Biochemist: The starting design is a 90-residue minibinder, and its target is a polyisoprenoid-binding protein from an unclassified Bermanella.

Target: MKKTATLVLALVAFTQSALADWALQEAQSNINFVSVKNHAVAEVSQFKQLEGSIDKQGKVELSIDLASVDTGIMIRDERMKKMLFDVAKFSHANLTGQVDVARASNLKVGERYNDTVKLKLSLRGVEKTVSAQVSVIKLTNEQWLVASAKPVIINASEFKLVKGVNKLRDLAGLSGISAAIPVTFNLMFKG

Starting design: SELDEVNSLIRRIIQSIIEILTDMVNVFIKFVNGIIDSIKNGDSLEEMKKKLEHFLELQKIQAEFPKEFIKNLPEALEEIERILKEIAEQ

Computed backbone of the complex, before any changes:
């Protein structure tokens, strides 16, 4: 059994690896979000650590390391990790879902199309379906770009983030921080 | 480059100091304006005491974040020294 089980696991891992289809290229990808304070001042921040894959059947798994939040200000990043996201308990935002990979696979280099993708977002222990309007572009024989065609709007109230937003508001002496968070992205996949 | 990494780290440290000081000033201004509004509205001394307690709580939390910043400062300065030493040895 032990030797037979080892061979079966190796075979399964090999077949799944051979069927692994699109891998996210973190260094060529970005996810940005906009925070609006005092009703008028917009600031753009990002997450620097991303992982993701799409298999041949179109199963999407995308993971954002919330501790990688980058506002350009170290103390603000530390406050967000501790007081907003609670990264010790909720380390990642995860997206899962199903996409139509046949259309992307059939693109010629330089071709593009727009699509709406519905994914299940798990953030701070809450799971919600989000819709993203994206452009899919084949850049090379091995590279596809998936970019937001329109911003995705995340509302802090849907993900138990309001208390954290209010704490950050109070600590900064602000009159308000918007609960509506526009998100944009450029995701490079290698297939 | 190594020099770009040092400049980025120094910038992040400076921006954090500016953020901490700005936050302290803004919280103080918001507290002062809150007391002025309480006087205008005829609020009780107990209501104004609650505003003072909230202000003091925020200042206490702000002081805790400087400790975490200071904890990480030696590593940032050590990285700057390492990069500068490597440049000097070229």
């Amino acid at each position: 059994m032990k030797k037979t089980a080892t061979l079966v696991l190796a075979l399964v891992a090999f077949t799944q690896s051979a069927l692994a289809d699109w891998a996210l290229q973190e260094a060529q990808s970005n996810i940005n979000f906009v925070s609006v304070k005092n009703h008028a001042v917009a600031e753009v921040s990002q997450f620097k650590q991303l992982e993701g894959s799409i298999d041949k059947q179109g199963k999407v798994e995308l993971s954002i390391d919330l501790a990688s939040v980058d506002t350009g200000i170290m103390i603000r990043d530390e406050r967000m990790k501790k007081m907003l996201f609670d990264v010790a308990k909720f380390s990642h935002a995860n997206l899962t879902g199903q996409v139509d990979v046949a259309r992307a696979s059939n693109l010629k280099v330089g071709e593009r199309y727009n699509d709406t993708v519905k994914l299940k977002l798990s953030l701070r222990g809450v799971e919600k379906t989000v819709s993203a309007q994206v452009s899919v572009i084949k850049l090379t024989n091995e590279q596809w770009l998936v970019a937001s065609a329109k911003p995705v709007i995340i509302n802090a109230s849907e993900f138990k983030l309001v208390k954290g937003v209010n704490k950050l508001r109070d600590l900064a002496g602000l009159s308000g921080i918007s609960a509506a968070i526009p998100v944009t992205f450029n995701l490079m996949f290698k297939g | 480059s190594e020099l770009d990494e040092v400049n980025s780290l120094i910038r992040r440290i400076i921006q954090s100091i500016i953020e901490i000081l700005t936050d302290m000033v803004n919280v103080f201004i918001k507290f002062v304006n809150g007391i002025i509004d309480s006087i205008k509205n005829g609020d009780s001394l107990e209501e104004m005491k609650k505003k003072l307690e909230h202000f003091l709580e925020l200042q206490k939390i702000q002081a805790e974040f400087p400790k975490e910043f200071i904890k990480n400062l030696p590593e940032a300065l050590e990285e700057i020294e390492r990069i500068l030493k490597e440049i000097a040895e070229q």

How does the binder sit?

Structural biologist: All the structures and binding effects here are computed, not measured. Two binder helices lie against the target, mainly along its Ile73 to Met83 and Arg169 to Leu174 stretches. On helix 1, Ser16 hydrogen-bonds to the target backbone, while Glu19 and Asp23 form salt bridges with target Arg76 and Arg79, respectively. On helix 2, Leu58 and Ile61 rest against target Leu171, and Phe65 meets target Ile75, Arg79 and Met83. Each mutant is compared with the template, the best design so far.

Biochemist: What does changing the binder's Pro66 to Leu do?

Structural biologist: It is predicted to boost binding, and this mutant becomes the template. Neither residue keeps a contact with the target. Proline lacks the backbone amide hydrogen that helices use for hydrogen bonding, so leucine may steady helix 2 right beside Phe65.

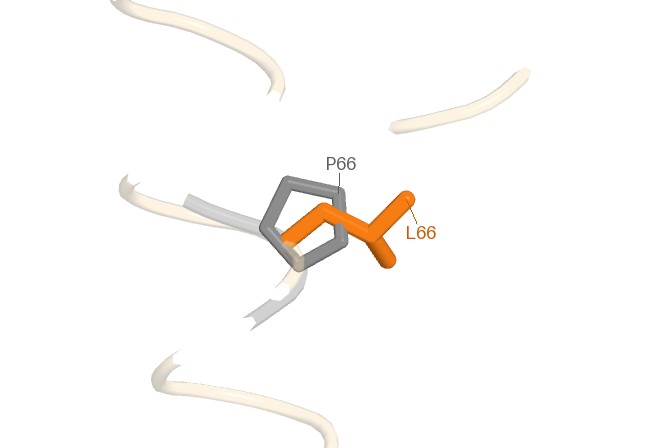
Pro66 to Leu, with the old side chain gray and the new one orange; target residues, blue in close-ups, are too distant to appear here. Here and below, any dashes link polar atoms that lie close in one sampled model; only those that persist from model to model count as bonds in the text.

Biochemist: And next door, Phe65 to Ile?

Structural biologist: That scores below the template. The ring reaches target Ile75, Glu78, Arg79, Lys82 and Met83, whereas isoleucine loses Glu78 and Lys82. Binder Phe69 picks up target Met74 and Ile75, but apparently cannot make up for the broad aromatic surface. Phe65 stays.

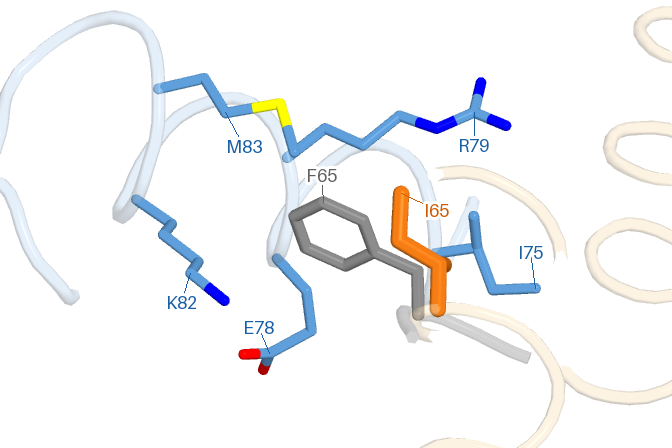
Phe65 to Ile, with target Ile75, Glu78, Arg79, Lys82 and Met83.

Biochemist: How does Ile61 to Val fare?

Structural biologist: It scores about level with the template, which keeps isoleucine. Isoleucine lies against target Leu171; valine, one carbon smaller, touches both Leu171 and Met83. Either branched hydrophobic side chain seems adequate for this patch.

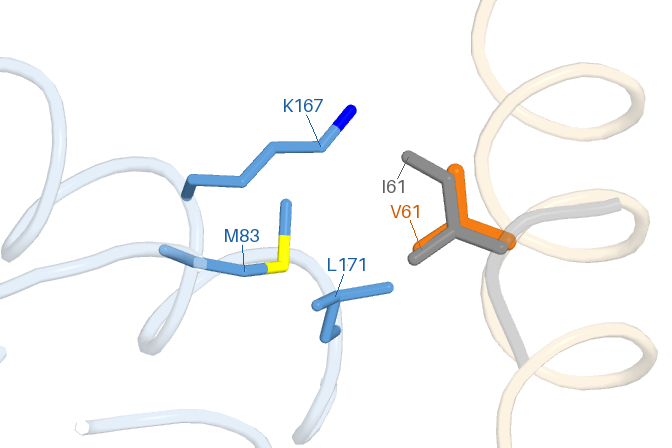
Ile61 to Val, with target Met83, Lys167 and Leu171.

Biochemist: What about Ser16 to Asn, on helix 1?

Structural biologist: Predicted binding is essentially unchanged, so serine remains. Serine hydrogen-bonds to the backbone of target Met74 and Ile75. Asparagine keeps the bond to Ile75 and nestles against both residues. Meanwhile binder Arg12 loses its contacts with target Gly72 and Met74, but also escapes the like charge of target Lys48, so gains and losses may cancel.

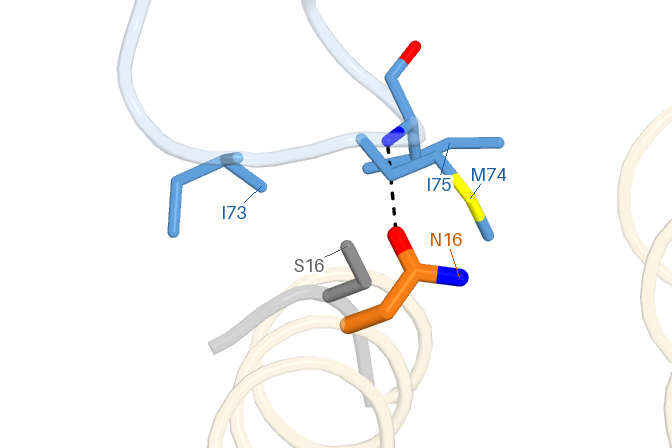
Ser16 to Asn, with target Ile73, Met74 and Ile75.

Biochemist: What happens with Leu58 to Tyr?

Structural biologist: This edit is predicted to diminish binding and is dropped. Leucine on helix 2 sits against target Asp170 and Leu171. Tyrosine keeps both and adds target Lys167, so the contacts alone don't explain the loss. Perhaps the larger ring and its polar hydroxyl fit less comfortably there.

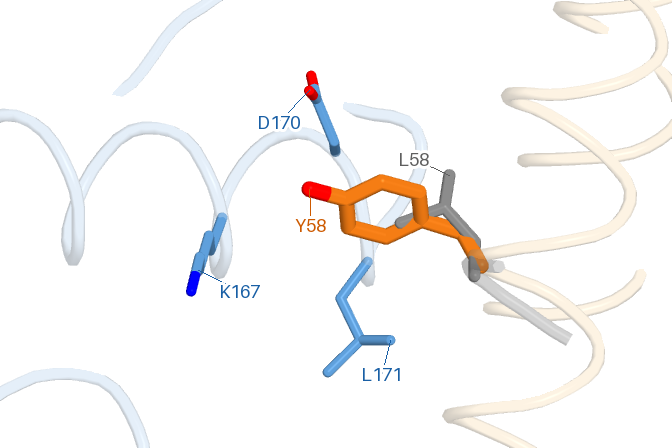
Leu58 to Tyr, with target Lys167, Asp170 and Leu171.

Biochemist: And Val27 to Arg?

Structural biologist: The mutant scores on a par with the template and isn't kept. Valine on helix 1 touches target Leu171. Arginine does too, and hydrogen-bonds to its backbone, but binder Gln62 loses its own bond to that backbone. The new positive charge also sits near target Arg79. Elsewhere, binder Asn26 meets target Gly173 and binder Lys30 pairs with target Asp170. It looks like an even trade.

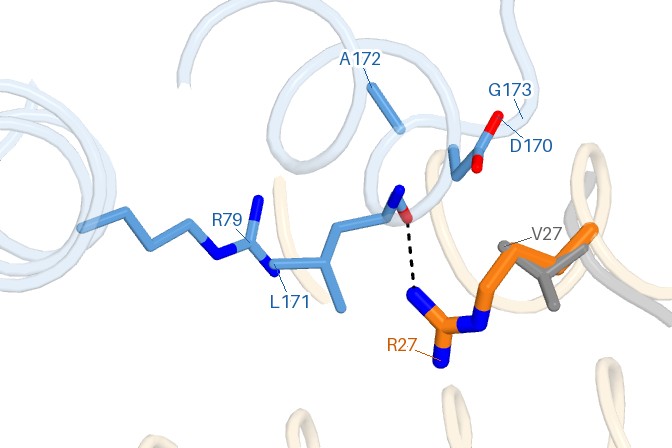
Val27 to Arg, with target Arg79 and Asp170 through Gly173.

Biochemist: What of Val27 to Leu at the same position?

Structural biologist: Again predicted binding hardly moves, and valine stays. Where valine rests on target Leu171, leucine only grazes Asp170, Leu171 and Gly173. With valine, arginine and leucine faring alike, this position appears tolerant.

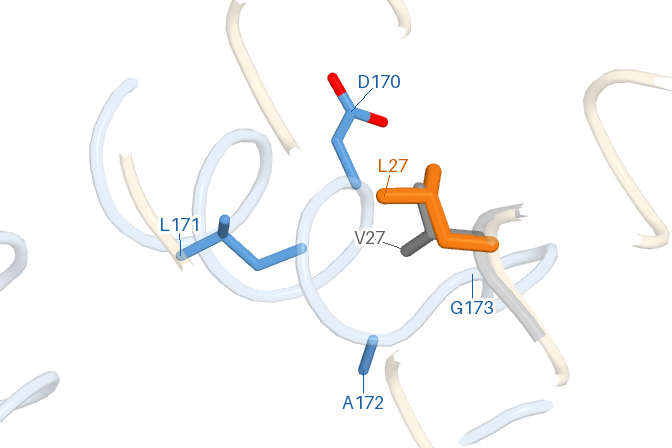
Val27 to Leu, with target Asp170, Leu171, Ala172 and Gly173.

Biochemist: Back on helix 2, how does Phe65 to Leu come out?

Structural biologist: It scores below the template, which retains phenylalanine. Leucine holds target Ile75 and Arg79 but gives up Glu78, Lys82 and Met83. Binder Glu19 gains a salt bridge to target Arg79, and binder Phe69 reaches target Met74, without rescuing the mutant. Both isoleucine and leucine fall short, suggesting that the ring's size and shape matter beyond hydrophobicity.

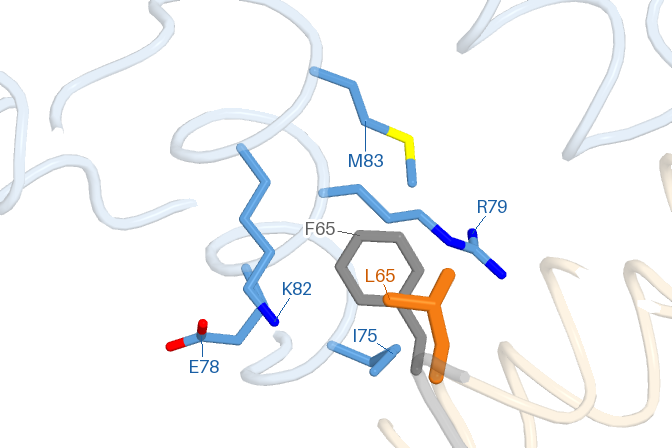
Phe65 to Leu, with target Ile75, Glu78, Arg79, Lys82 and Met83.

Biochemist: What does Glu57 to Leu do?

Structural biologist: It makes no clear difference to predicted binding, so it isn't carried forward. The glutamate on helix 2 forms a salt bridge with target Lys167, while leucine has no lasting partner. That bridge seems to contribute little, as is common when water competes for the charges.

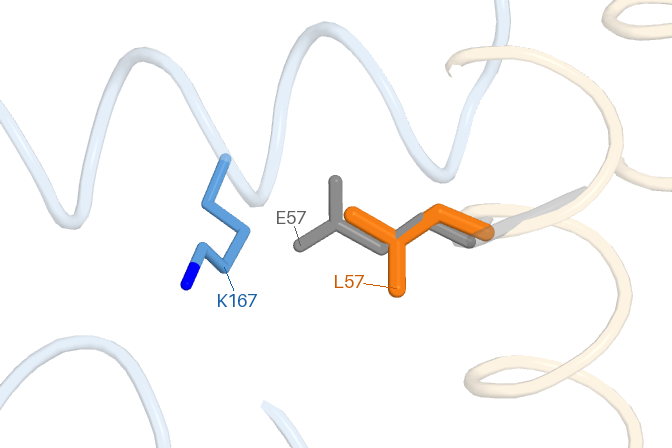
Glu57 to Leu, with target Lys167.

Biochemist: And Asp23 to Glu?

Structural biologist: That is predicted to diminish binding, so aspartate stays. Both acids pair with target Arg79 and touch Ala172, and the mutant even adds a contact between binder Asn26 and target Gly173. No lost contact accounts for the result. The shorter, less flexible aspartate may make the same bridge at a lower cost in strain or lost motion.

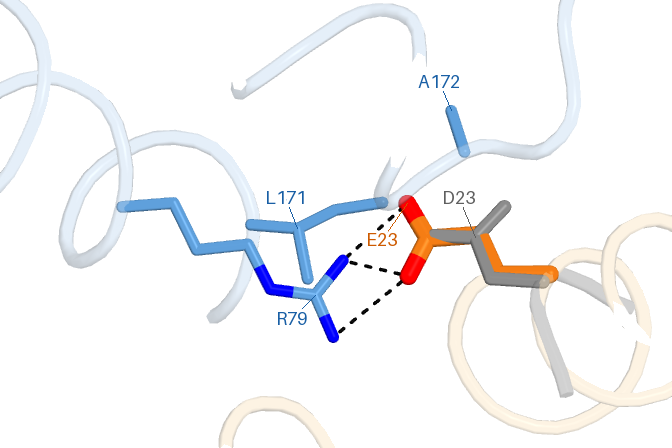
Asp23 to Glu, with target Arg79, Leu171 and Ala172.

Biochemist: Farther along helix 2, what about Ile80 to Lys?

Structural biologist: This mutant scores above the template and replaces it, carrying Leu66 along. Neither residue at position 80 engages the target, but contacts shift on helix 1. Binder Leu9 and Ile13 now meet target Met74, and binder Glu19 lies against target Arg76. Binder Arg12 leaves the like charge of target Lys48, while losing a salt bridge to target Asp70 and a contact with Gly72. The benefit is presumably indirect, perhaps from lysine's greater helix propensity or altered seating of the binder.

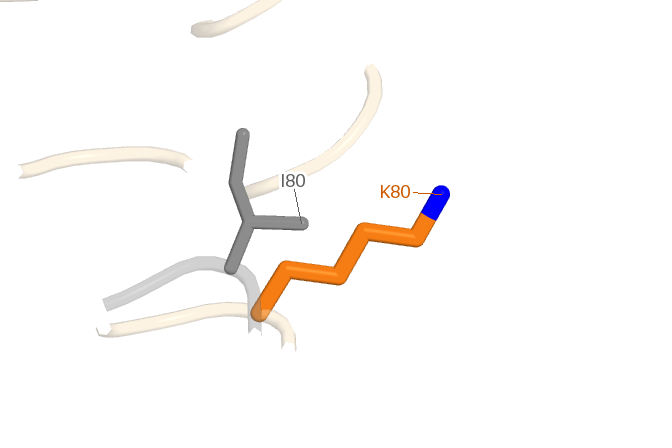
Ile80 to Lys, with the old binder laid onto the new pose and no target residue near enough to draw.

Biochemist: How does Gln15 to Glu compare with that template?

Structural biologist: The two score about the same, and glutamine is retained. It only brushes target Gly72 and Ile73 from helix 1, and glutamate makes no persistent contact, so there was probably little to lose.

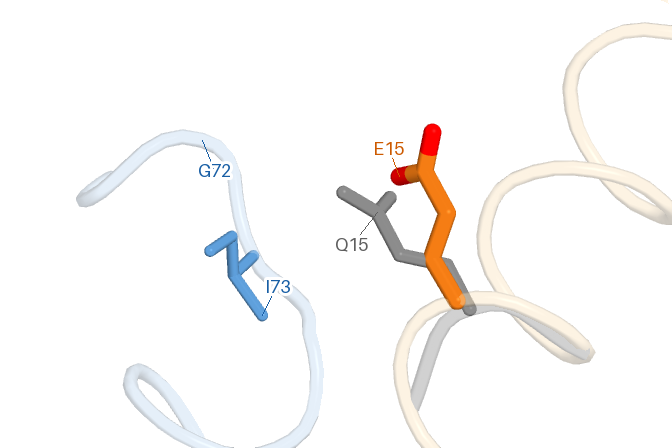
Gln15 to Glu, with target Gly72 and Ile73.

Biochemist: What about Glu46 to Asp?

Structural biologist: Predicted binding holds steady, and the template stands. This helix 2 edit shortens the side chain while preserving its charge, and neither acid has a regular partner on the target.

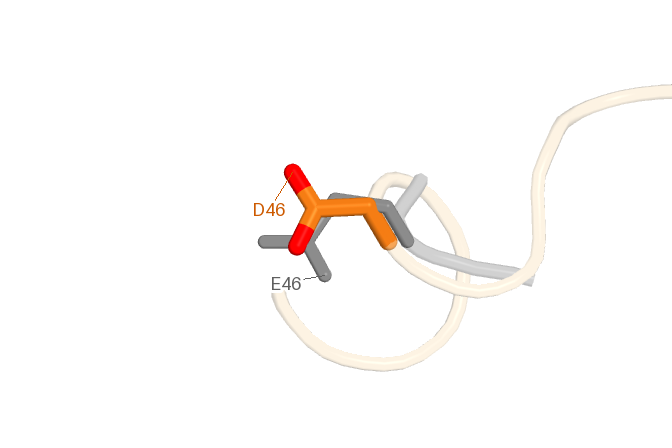
Glu46 to Asp, with no target residue close enough to show.

Biochemist: And reversing a charge, with Lys60 to Glu?

Structural biologist: It scores roughly even with the template, so lysine stays. Although the position neighbours binder Ile61, neither side chain stays in touch with the target, which may be why the sign of the charge matters little.

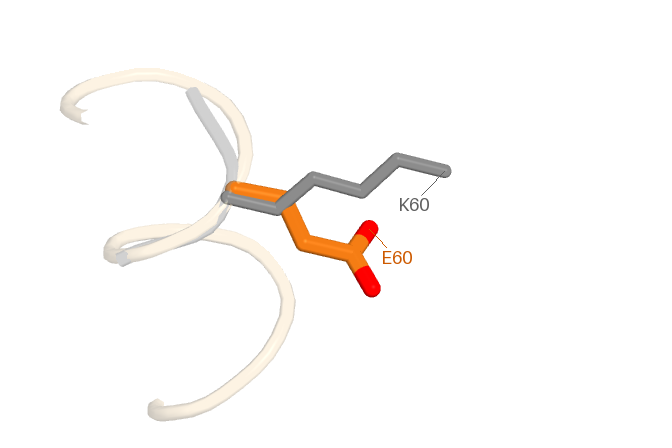
Lys60 to Glu, with no target residue within drawing range.

Biochemist: What comes of Gln62 to Asp?

Structural biologist: There is no appreciable change in predicted binding, and the edit is left out. Glutamine on helix 2 hydrogen-bonds to target Arg79 and to the backbone of Leu171, which it also leans against. Aspartate exchanges these for a salt bridge with Arg79, and binder Lys30 is no longer near the like charge of target Arg169. The more favorable charges plausibly offset the lost contacts.

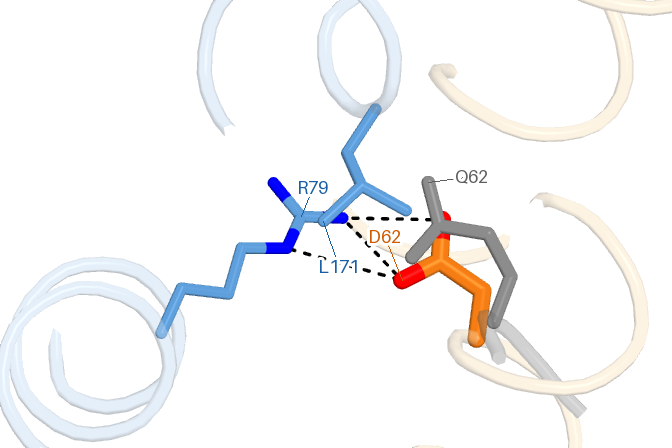
Gln62 to Asp, with target Arg79 and Leu171.

Biochemist: How does Ile61 to Val do now that the template has Lys80?

Structural biologist: Once more it scores level with the template, and isoleucine remains. Here both side chains touch target Met83 and Leu171, supporting the idea that the extra carbon is dispensable.

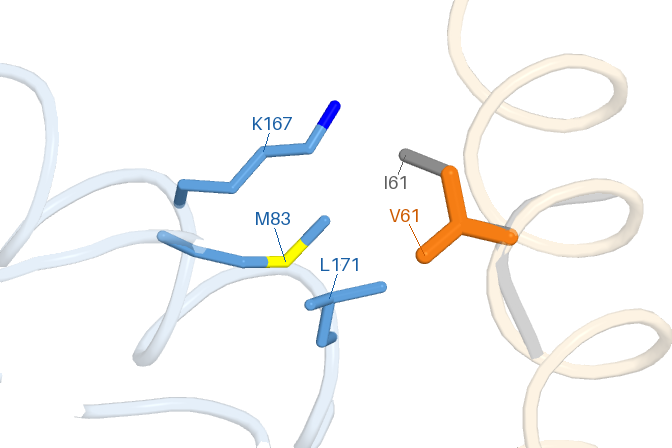
Ile61 to Val in the Lys80 template, with target Met83, Lys167 and Leu171.

Biochemist: Which design is best overall?

Structural biologist: The one carrying Pro66 to Leu and Ile80 to Lys. It scores far above the starting design, and its interface is predicted with confidence.

Final design: SELDEVNSLIRRIIQSIIEILTDMVNVFIKFVNGIIDSIKNGDSLEEMKKKLEHFLELQKIQAEFLKEFIKNLPEALEEKERILKEIAEQ

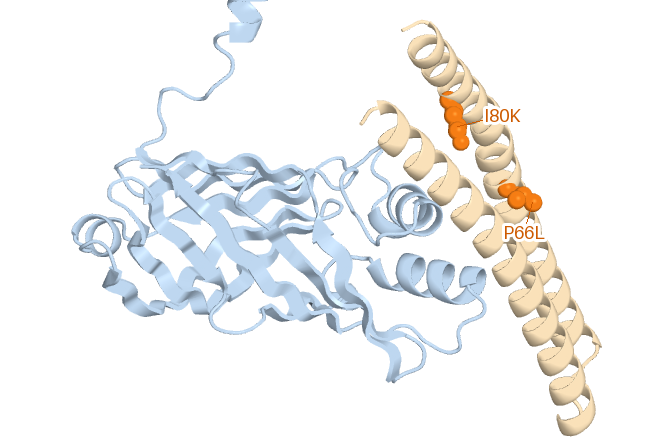
The whole final complex, with the target pale blue, the binder pale orange, and the Leu66 and Lys80 side chains as orange spheres.

Biochemist: So what does this target want from a binder?

Structural biologist: The predictions favor hydrophobic cover for its Met74, Ile75, Met83 and Leu171. Binder Leu9, Ile13, Ile20 and Phe69 gather around the first two, and Val27, Leu58 and Ile61 around the others. At binder position 65, which spans target Ile75 to Met83, they favor phenylalanine over isoleucine or leucine. At 58 they prefer leucine to tyrosine, while 61 takes isoleucine or valine and 27 is permissive.

Among polar contacts, they favor a short acid at binder position 23, facing target Arg79. Position 16 can bond to the target backbone with serine or asparagine, and 62 can engage Arg79 with glutamine or aspartate. Binder Glu19 pairs with target Arg76 and binder His54 with target Asp170, though no edit tests either.

Both predicted gains come from positions without direct target contact, so the supporting helix appears to matter too, with leucine favored at 66 and lysine at 80. The predictions argue against proline at 66, losing the ring at 65, tyrosine at 58, or lengthening the acid at 23.